# Mutating a minibinder against a DUF302 domain-containing protein

The target is a DUF302 domain-containing protein from Pseudomonadota. Its site spans helices and neighbouring strands, where many acidic side chains sit among a few basic and hydrophobic ones.

Target sequence: MIQELHVQHVEHVTTQSFEKVVAAFEDAVGSIDEVGWPALPGSAHDEGEFRSRVEKHLGPSGFTRFLTLDHGDWLKLYGQDAKVMMYTLGNPLIAITMLRHDIRAGLNVPVRLVIYCDETSATTRLAYDVPSTLMSNIADEACLAAARSLDAKLAALAEQVTGTTA

Starting minibinder, 87 residues: DFRALLNNSRKTDEPEVRYYASKVRRLLLETGGNVSRSTLEEAARAFAKSKDPEARAKGREFLADPGGFTEEELLEFAAFVAQFSSN

Predicted starting complex, target first:
Amino acid sequence: MIQELHVQHVEHVTTQSFEKVVAAFEDAVGSIDEVGWPALPGSAHDEGEFRSRVEKHLGPSGFTRFLTLDHGDWLKLYGQDAKVMMYTLGNPLIAITMLRHDIRAGLNVPVRLVIYCDETSATTRLAYDVPSTLMSNIADEACLAAARSLDAKLAALAEQVTGTTA
Amino acid sequence: DFRALLNNSRKTDEPEVRYYASKVRRLLLETGGNVSRSTLEEAARAFAKSKDPEARAKGREFLADPGGFTEEELLEFAAFVAQFSSN
């Protein structure tokens, strides 16, 4: 089965340096990936312990990083001097509000986000796909309502980090 | 174990220093302590311009002879750089 979805792609454009935007993002978003997230659920004795440990690794935005991928680091091996950071970020305590209604949401939580430098315009860009539009094939209205709440939180983070609106 | 060294933090308001500190910290954690000379040279260029006198001196020391650092010296410099991360 192939299904076509209409997705909203968001890009914030700022004249702030790449390094400043990355620093602001990483100040706002925790780093649960540094404590071995894949093993964390198996080491928690119950829901309460799991919640407490997740909460300790959230940033002020209420998000944490699950993956940090520096594309620029390997691109220089191909002679390309590019500044590109890709992240996956989220919060299992938010993700459960979607996944409890439809596990197909699991493709799109944690969310993907990129920060990169556009050398032609000398601007820094922060981009992501709007979570609810990535889940537009889901019929469950409670799941979609939760996804729209995630949209708002992600937009607020992007605005705070870049000082811009899309 | 270099992880104990990564619990030490030094604050900076310099975004480029913080960016490279975060990058080196992440690489130390992911590789188990193996950060390339090329990456450390990039960090050193940022550190050599720092307002922090120790960061500036350490960055300049590395840039003077990047190829002359032993594996142990590379790890020590990487751990020093990582102290300036935003985490």

The binder meets the site mainly through its second helix. All structures and binding outcomes here come from computational prediction, not measurement. Each design adds binder mutations to the working design, meaning the best one so far.

## Design 1: Y to I at position 19, E to Q at position 42, S to L at position 86

Against the starting design, this variant loses heavily on predicted affinity. In helix 2, Y19 originally rests against target F18, E19 and V22, while E42 in helix 3 pairs with target K76. Loop residue S86 has no stable partner.

The variant cannot be placed reliably on the target. Losing the broad aromatic ring or the charge pair could be responsible, and the starting design stays.

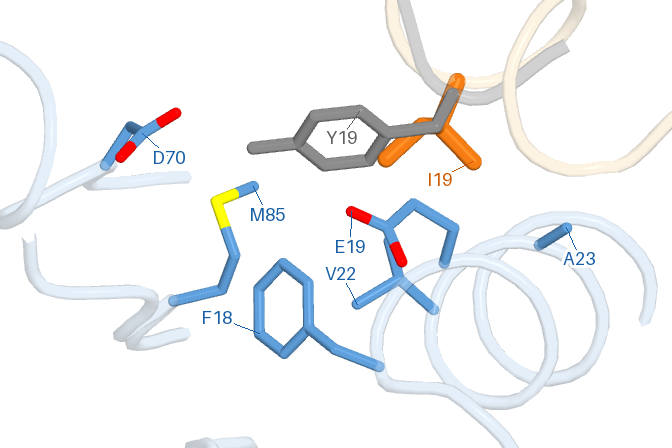
Y to I at position 19 near target F18, E19 and V22, with the old side chain gray, the new one orange and target residues blue. Only one of the repeated predictions is pictured each time, with dashes for its possible hydrogen bonds; the description keeps to bonds found in a majority of the models.

## Design 2: P to Y at position 15, L to Y at position 27, E to G at position 30

This set of helix 2 mutations is predicted to outperform the working design. Y15 lies against target K20, as the proline did. Where L27 only grazed target D73, Y27 packs against it and adds a hydrogen bond, which leucine's side chain cannot make. G30 gives up a marginal contact with target T68.

Binder E16 also no longer sits close to target E19, which may ease repulsion. The contributions cannot be separated, and all three mutations carry forward.

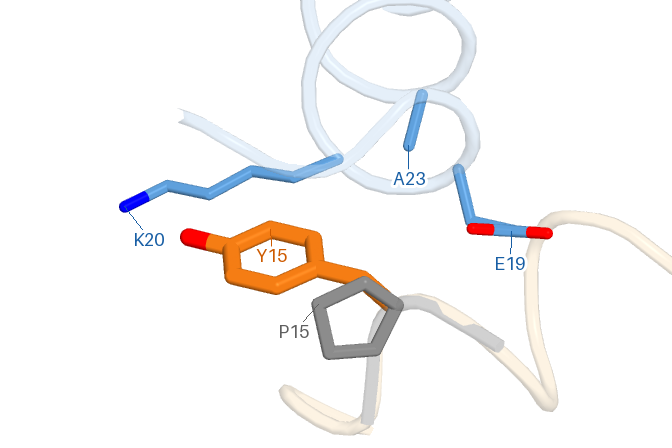
P to Y at position 15, beside target E19, K20 and A23.

## Design 3: R to K at position 25, R to T at position 26

The modelled effect of this pair on binding is strongly detrimental. Beforehand, R25 packs against target E34 and forms a salt bridge with it, while R26 lies on target T68 and pairs with target D70.

No dependable binding geometry emerges afterward. Threonine removes both charge and reach, and lysine lacks arginine's broad hydrogen-bonding head, so either could matter. Neither is kept.

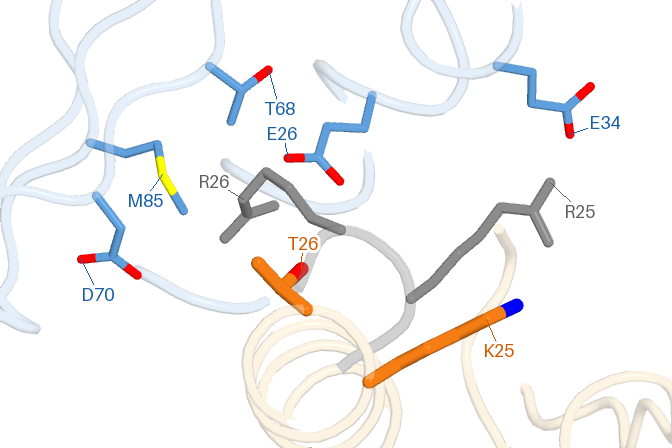
R to K at position 25 and R to T at position 26, near target E34, T68 and D70.

## Design 4: Y to E at position 15, K to H at position 23, E to D at position 42

Against the working design, this variant loses by a wide margin on computed affinity and is dropped. The original residues all touch the target: Y15 leans on its K20, K23 pairs with its D73, and E42 with its K76.

The new contacts are uncertain. Mostly neutral histidine and shorter aspartate could weaken the salt bridges, while glutamate adds negative charge near an acidic surface.

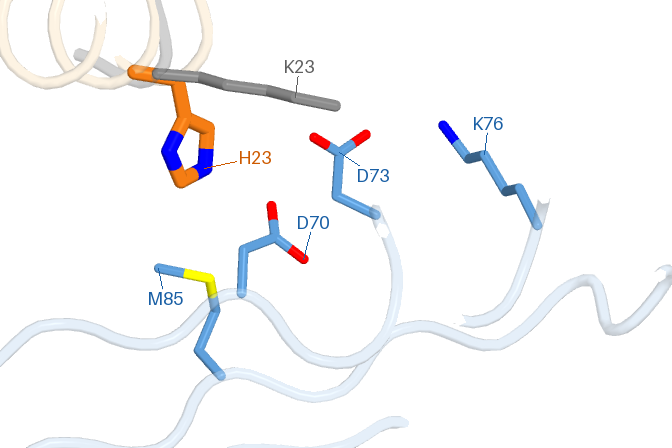
K to H at position 23, laid onto the earlier design's pose, with target D70, D73 and K76.

## Design 5: K to R at position 23, Y to T at position 27, N to D at position 87

Together, these mutations outperform the working design in the prediction. K23 was pairing with target D73, whereas R23 bridges to both target D70 and D73, plausibly helped by its wider charged group. T27 loses the tyrosine's hydrogen bond to target D73, and terminal D87 only brushes target S31 and R65.

Nearby, Y19 gains a hydrogen bond to target D70 but leaves target V22, and S22 loses its hydrogen bond to target E26. Y15 and R18 add packing on target E19 and A23, respectively. All three mutations carry forward.

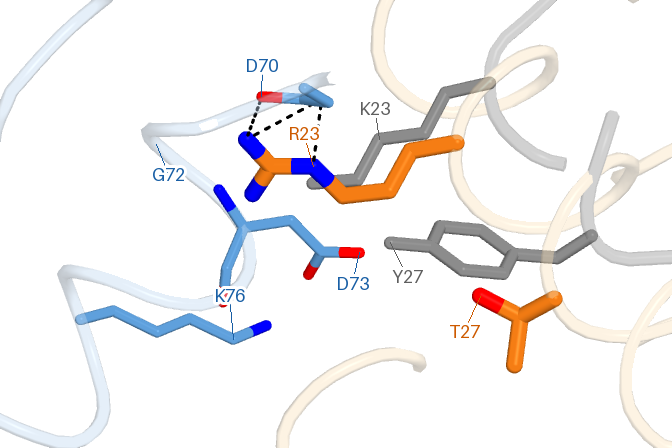
K to R at position 23 and Y to T at position 27, near target D70, D73 and K76.

## Design 6: Y to L at position 19, R to G at position 25, L to V at position 29

The predicted effect on binding is severely unfavorable. In the working design, Y19 contacts target F18, E19, M85 and D70, while R25 and L29 both engage target E34.

Every replacement is smaller, and glycine may also loosen the helix. Those are plausible costs, although no trustworthy pose is available to check them. The set is discarded.

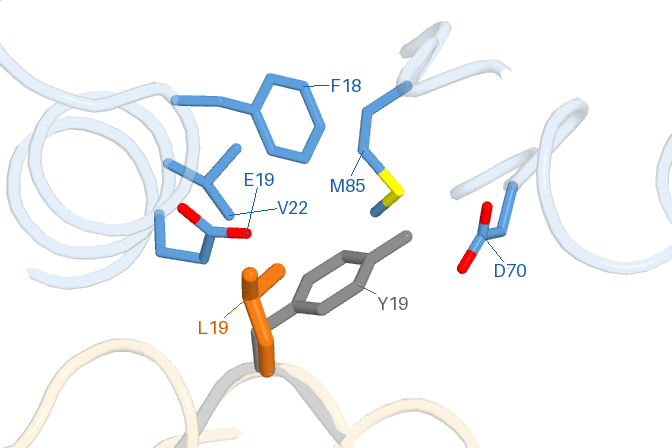
Y to L at position 19, laid onto the earlier design's pose, with target F18, E19, D70 and M85.

## Design 7: R to K at position 23, R to Y at position 25, T to H at position 27

This variant loses badly to the working design on expected affinity. K23 retains salt bridges to target D70 and D73, and H27 gains a hydrogen bond to the latter. Y25, however, finds no lasting contact where arginine paired with target E34.

That missing salt bridge is a reasonable suspect, though Y19 also trades target D70 and M85 for V22. Nothing carries forward.

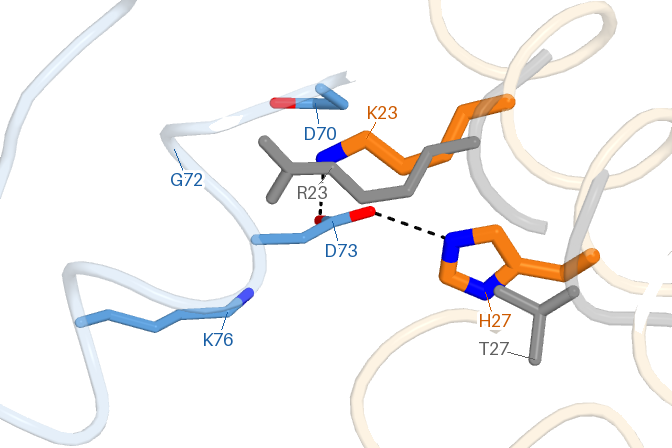
R to K at position 23 and T to H at position 27, beside target D70, D73 and K76.

## Design 8: Y to P at position 15, R to K at position 23, S to A at position 86

This set is predicted to underperform the working design by a large margin. Y15 spans target E19, K20 and A23, but the compact proline reaches only K20. K23 keeps the bridge to target D73 without the one to D70, and position 86 remains peripheral.

Binder T39 also loses a hydrogen bond to target K76. Several losses may add up here, and the working design stands.

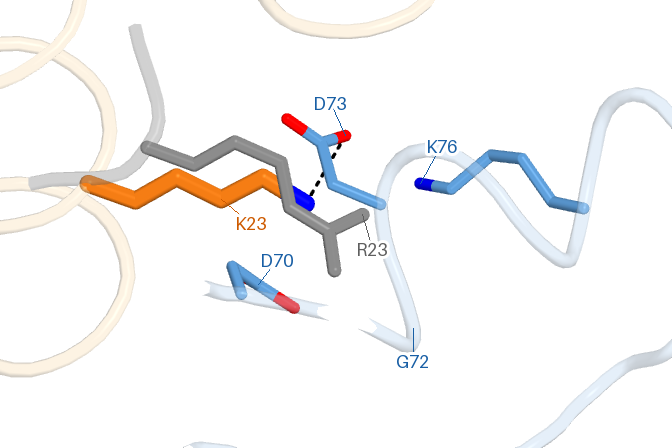
R to K at position 23, with target D70, G72, D73 and K76.

## Design 9: Y to L at position 19, R to M at position 23, R to L at position 26

The computed effect of these mutations on binding is very damaging. Y19, R23 and R26 all converge on target D70, through a hydrogen bond and salt bridges.

Their hydrophobic replacements cannot satisfy a carboxylate in that way, which may explain why the variant has no convincing placement. It is set aside.

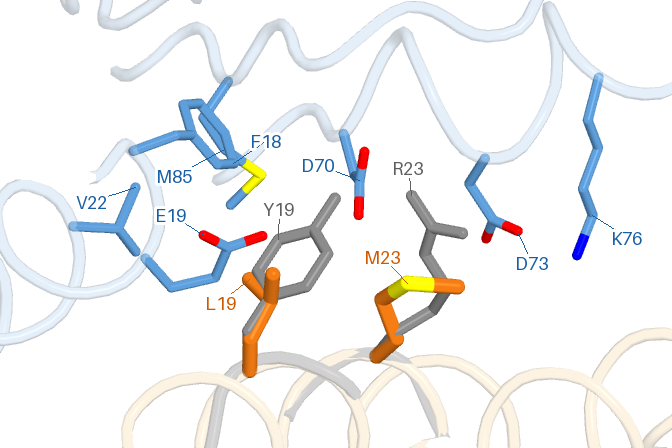
Y to L at position 19 and R to M at position 23, laid onto the earlier design's pose near target F18, D70 and D73.

## Design 10: R to K at position 23, E to R at position 61

Against the working design, this pair loses heavily on predicted affinity and is not kept. K23 holds target D73 but misses D70. Binder R18 loses its packing on target A23, and T39 its hydrogen bond to target K76.

Position 61, in helix 4, has no consistent target contact with either side chain. Suspicion therefore falls on position 23, though an indirect effect of R61 remains possible.

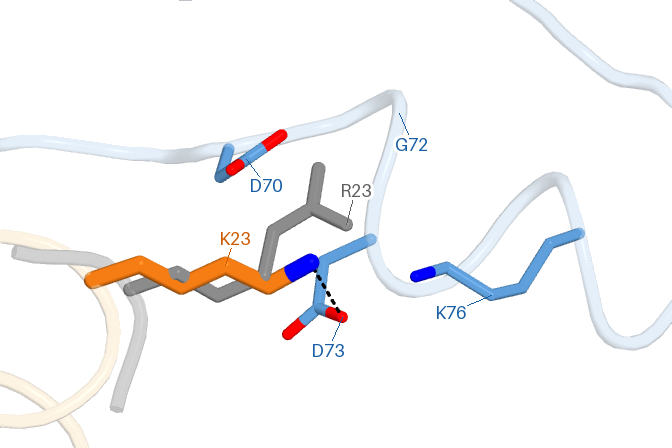
R to K at position 23, near target D70, D73 and K76.

## Design 11: S to R at position 22

This single mutation outperforms the working design in predicted binding. Serine was scarcely reaching target E26. Arginine lies along that residue, forms a salt bridge with target D27 and hydrogen-bonds to the backbone of target A23. Its length and charge appear well suited to this acidic helix.

Among other shifts, R26 gains a salt bridge to target E26, and Y19 exchanges its hydrogen bond to target D70 for packing on target V22. The gain belongs to this one mutation, which carries forward.

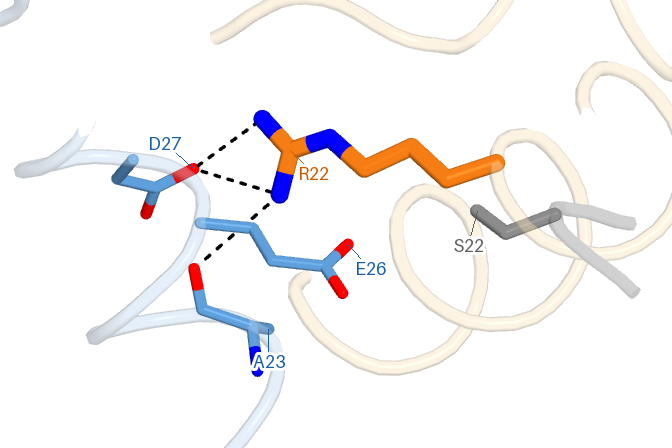
S to R at position 22, with target A23, E26 and D27.

## Design 12: R to K at position 23, D to N at position 87

The modelled effect of these two reversions on binding is favorable. By now R23 bridges only to target D73, and lysine preserves that pairing, so it may cost less than in earlier backgrounds.

Meanwhile, D87 has been pressing against target D27, a like charge. Neutral N87 makes only a glancing contact there. Relief of repulsion is a plausible, though not isolated, explanation. Both mutations carry forward.

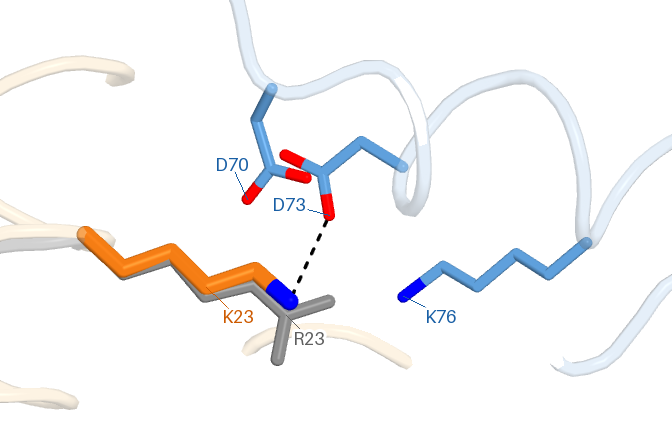
R to K at position 23, beside target D70, D73 and K76.

## Design 13: R to K at position 26, N to L at position 87

This variant loses to the working design on computed affinity. K26 still rests on target T68 and adds a hydrogen bond to its backbone, but lacks arginine's salt bridge to target E26. L87 puts a nonpolar side chain against target D27, and R25 loses packing on target E34.

The new contacts apparently do not repay the losses, so neither mutation stays.

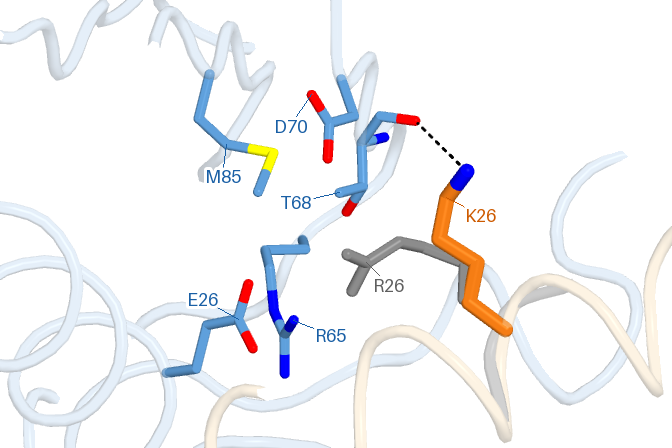
R to K at position 26, among target E26, R65, T68 and D70.

## Design 14: R to Y at position 18, L to N at position 29, E to R at position 42

As a set, these fall far short of the working design in the prediction. They remove R18's salt bridge to target D27, replace the leucine lying on target E34, and reverse the charge that paired with target K76.

Lost attraction and new repulsion are both credible causes, but the complex is too uncertain to tell. The set is dropped.

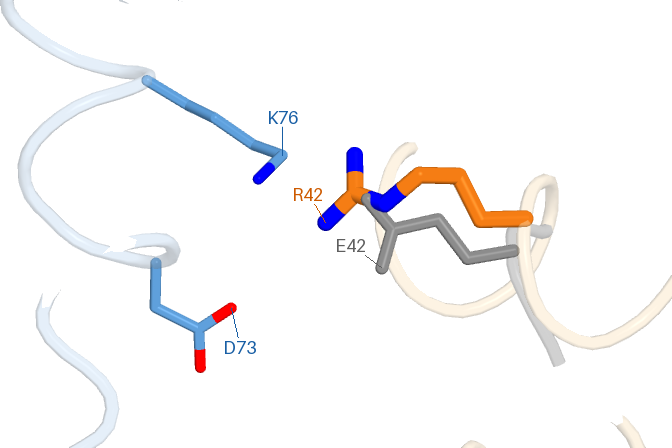
E to R at position 42, near target D73 and K76.

## Design 15: Y to R at position 15, R to P at position 18, Y to Q at position 20

The expected effect on binding is sharply negative. Y15 had covered target E19 and K20, R18 had paired with target D27, and Y20 had only skimmed target E19.

No reliable pose results. Proline at position 18 removes a charge and may distort the main binding helix, though the other mutations could contribute. None is retained.

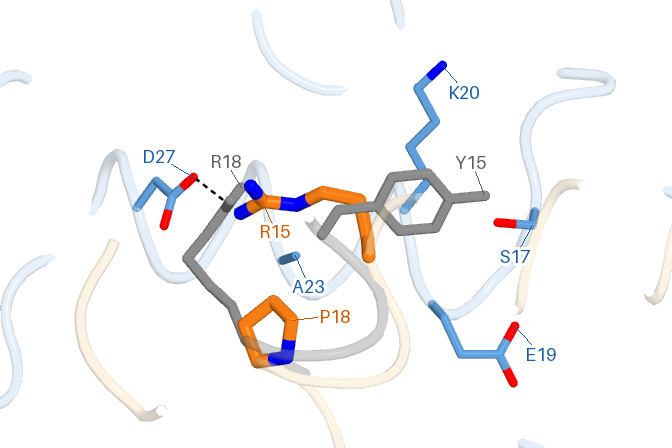
Y to R at position 15 and R to P at position 18, with target E19, K20 and D27.

## Design 16: Y to L at position 15, R to W at position 22, R to K at position 25

Against the working design, this variant loses greatly on predicted affinity, and its placement is unresolved. Bulky, neutral tryptophan cannot reproduce R22's salt bridge to target D27. Leucine may cover target E19 and K20 less well, and lysine may fit target E34 differently. The working design stays.

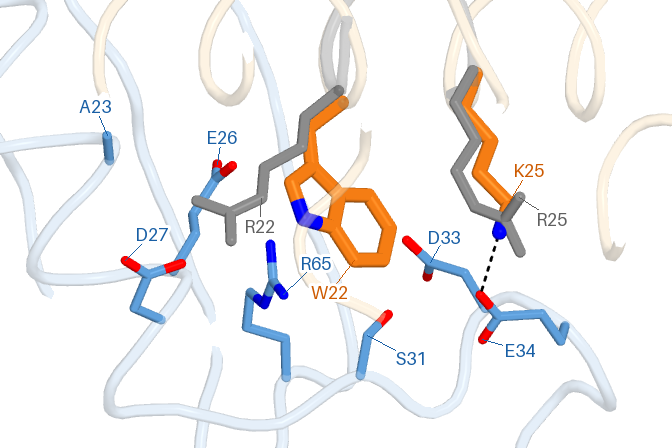
R to W at position 22 and R to K at position 25, near target E26, D27 and E34.

## The final design

Design 12 is the best overall, with far better predicted binding than the start. Its net mutations are P to Y at position 15, S to R at position 22, L to T at position 27 and E to G at position 30.

Final sequence: DFRALLNNSRKTDEYEVRYYARKVRRTLLGTGGNVSRSTLEEAARAFAKSKDPEARAKGREFLADPGGFTEEELLEFAAFVAQFSSN

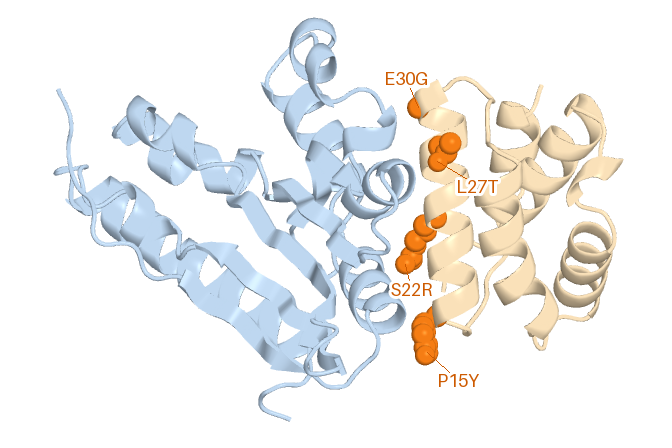
The final complex, with the target pale blue, the binder pale orange and side chains that differ from the start as orange spheres.

## What this target wants from a binder

The predictions favor a helix presenting long, positive side chains to the target's acids. Binder R18 and R22 meet target D27, R25 meets target E34, and R26 meets target E26. Position 23 suits a positive partner for target D73, with the choice of lysine or arginine apparently depending on its surroundings.

Around these charges, the favored design places Y15 on target E19 and K20, Y19 on target F18, E19 and V22, and L29 on target E34. Acidic E42 answers target K76.

The predictions argue against neutralizing the basic face, shrinking Y19, putting proline at position 18, reversing the charge at position 42, or crowding target D27 with an acid. These cautions come from combined mutations, so the firmest single lesson is the predicted benefit of arginine over serine at position 22.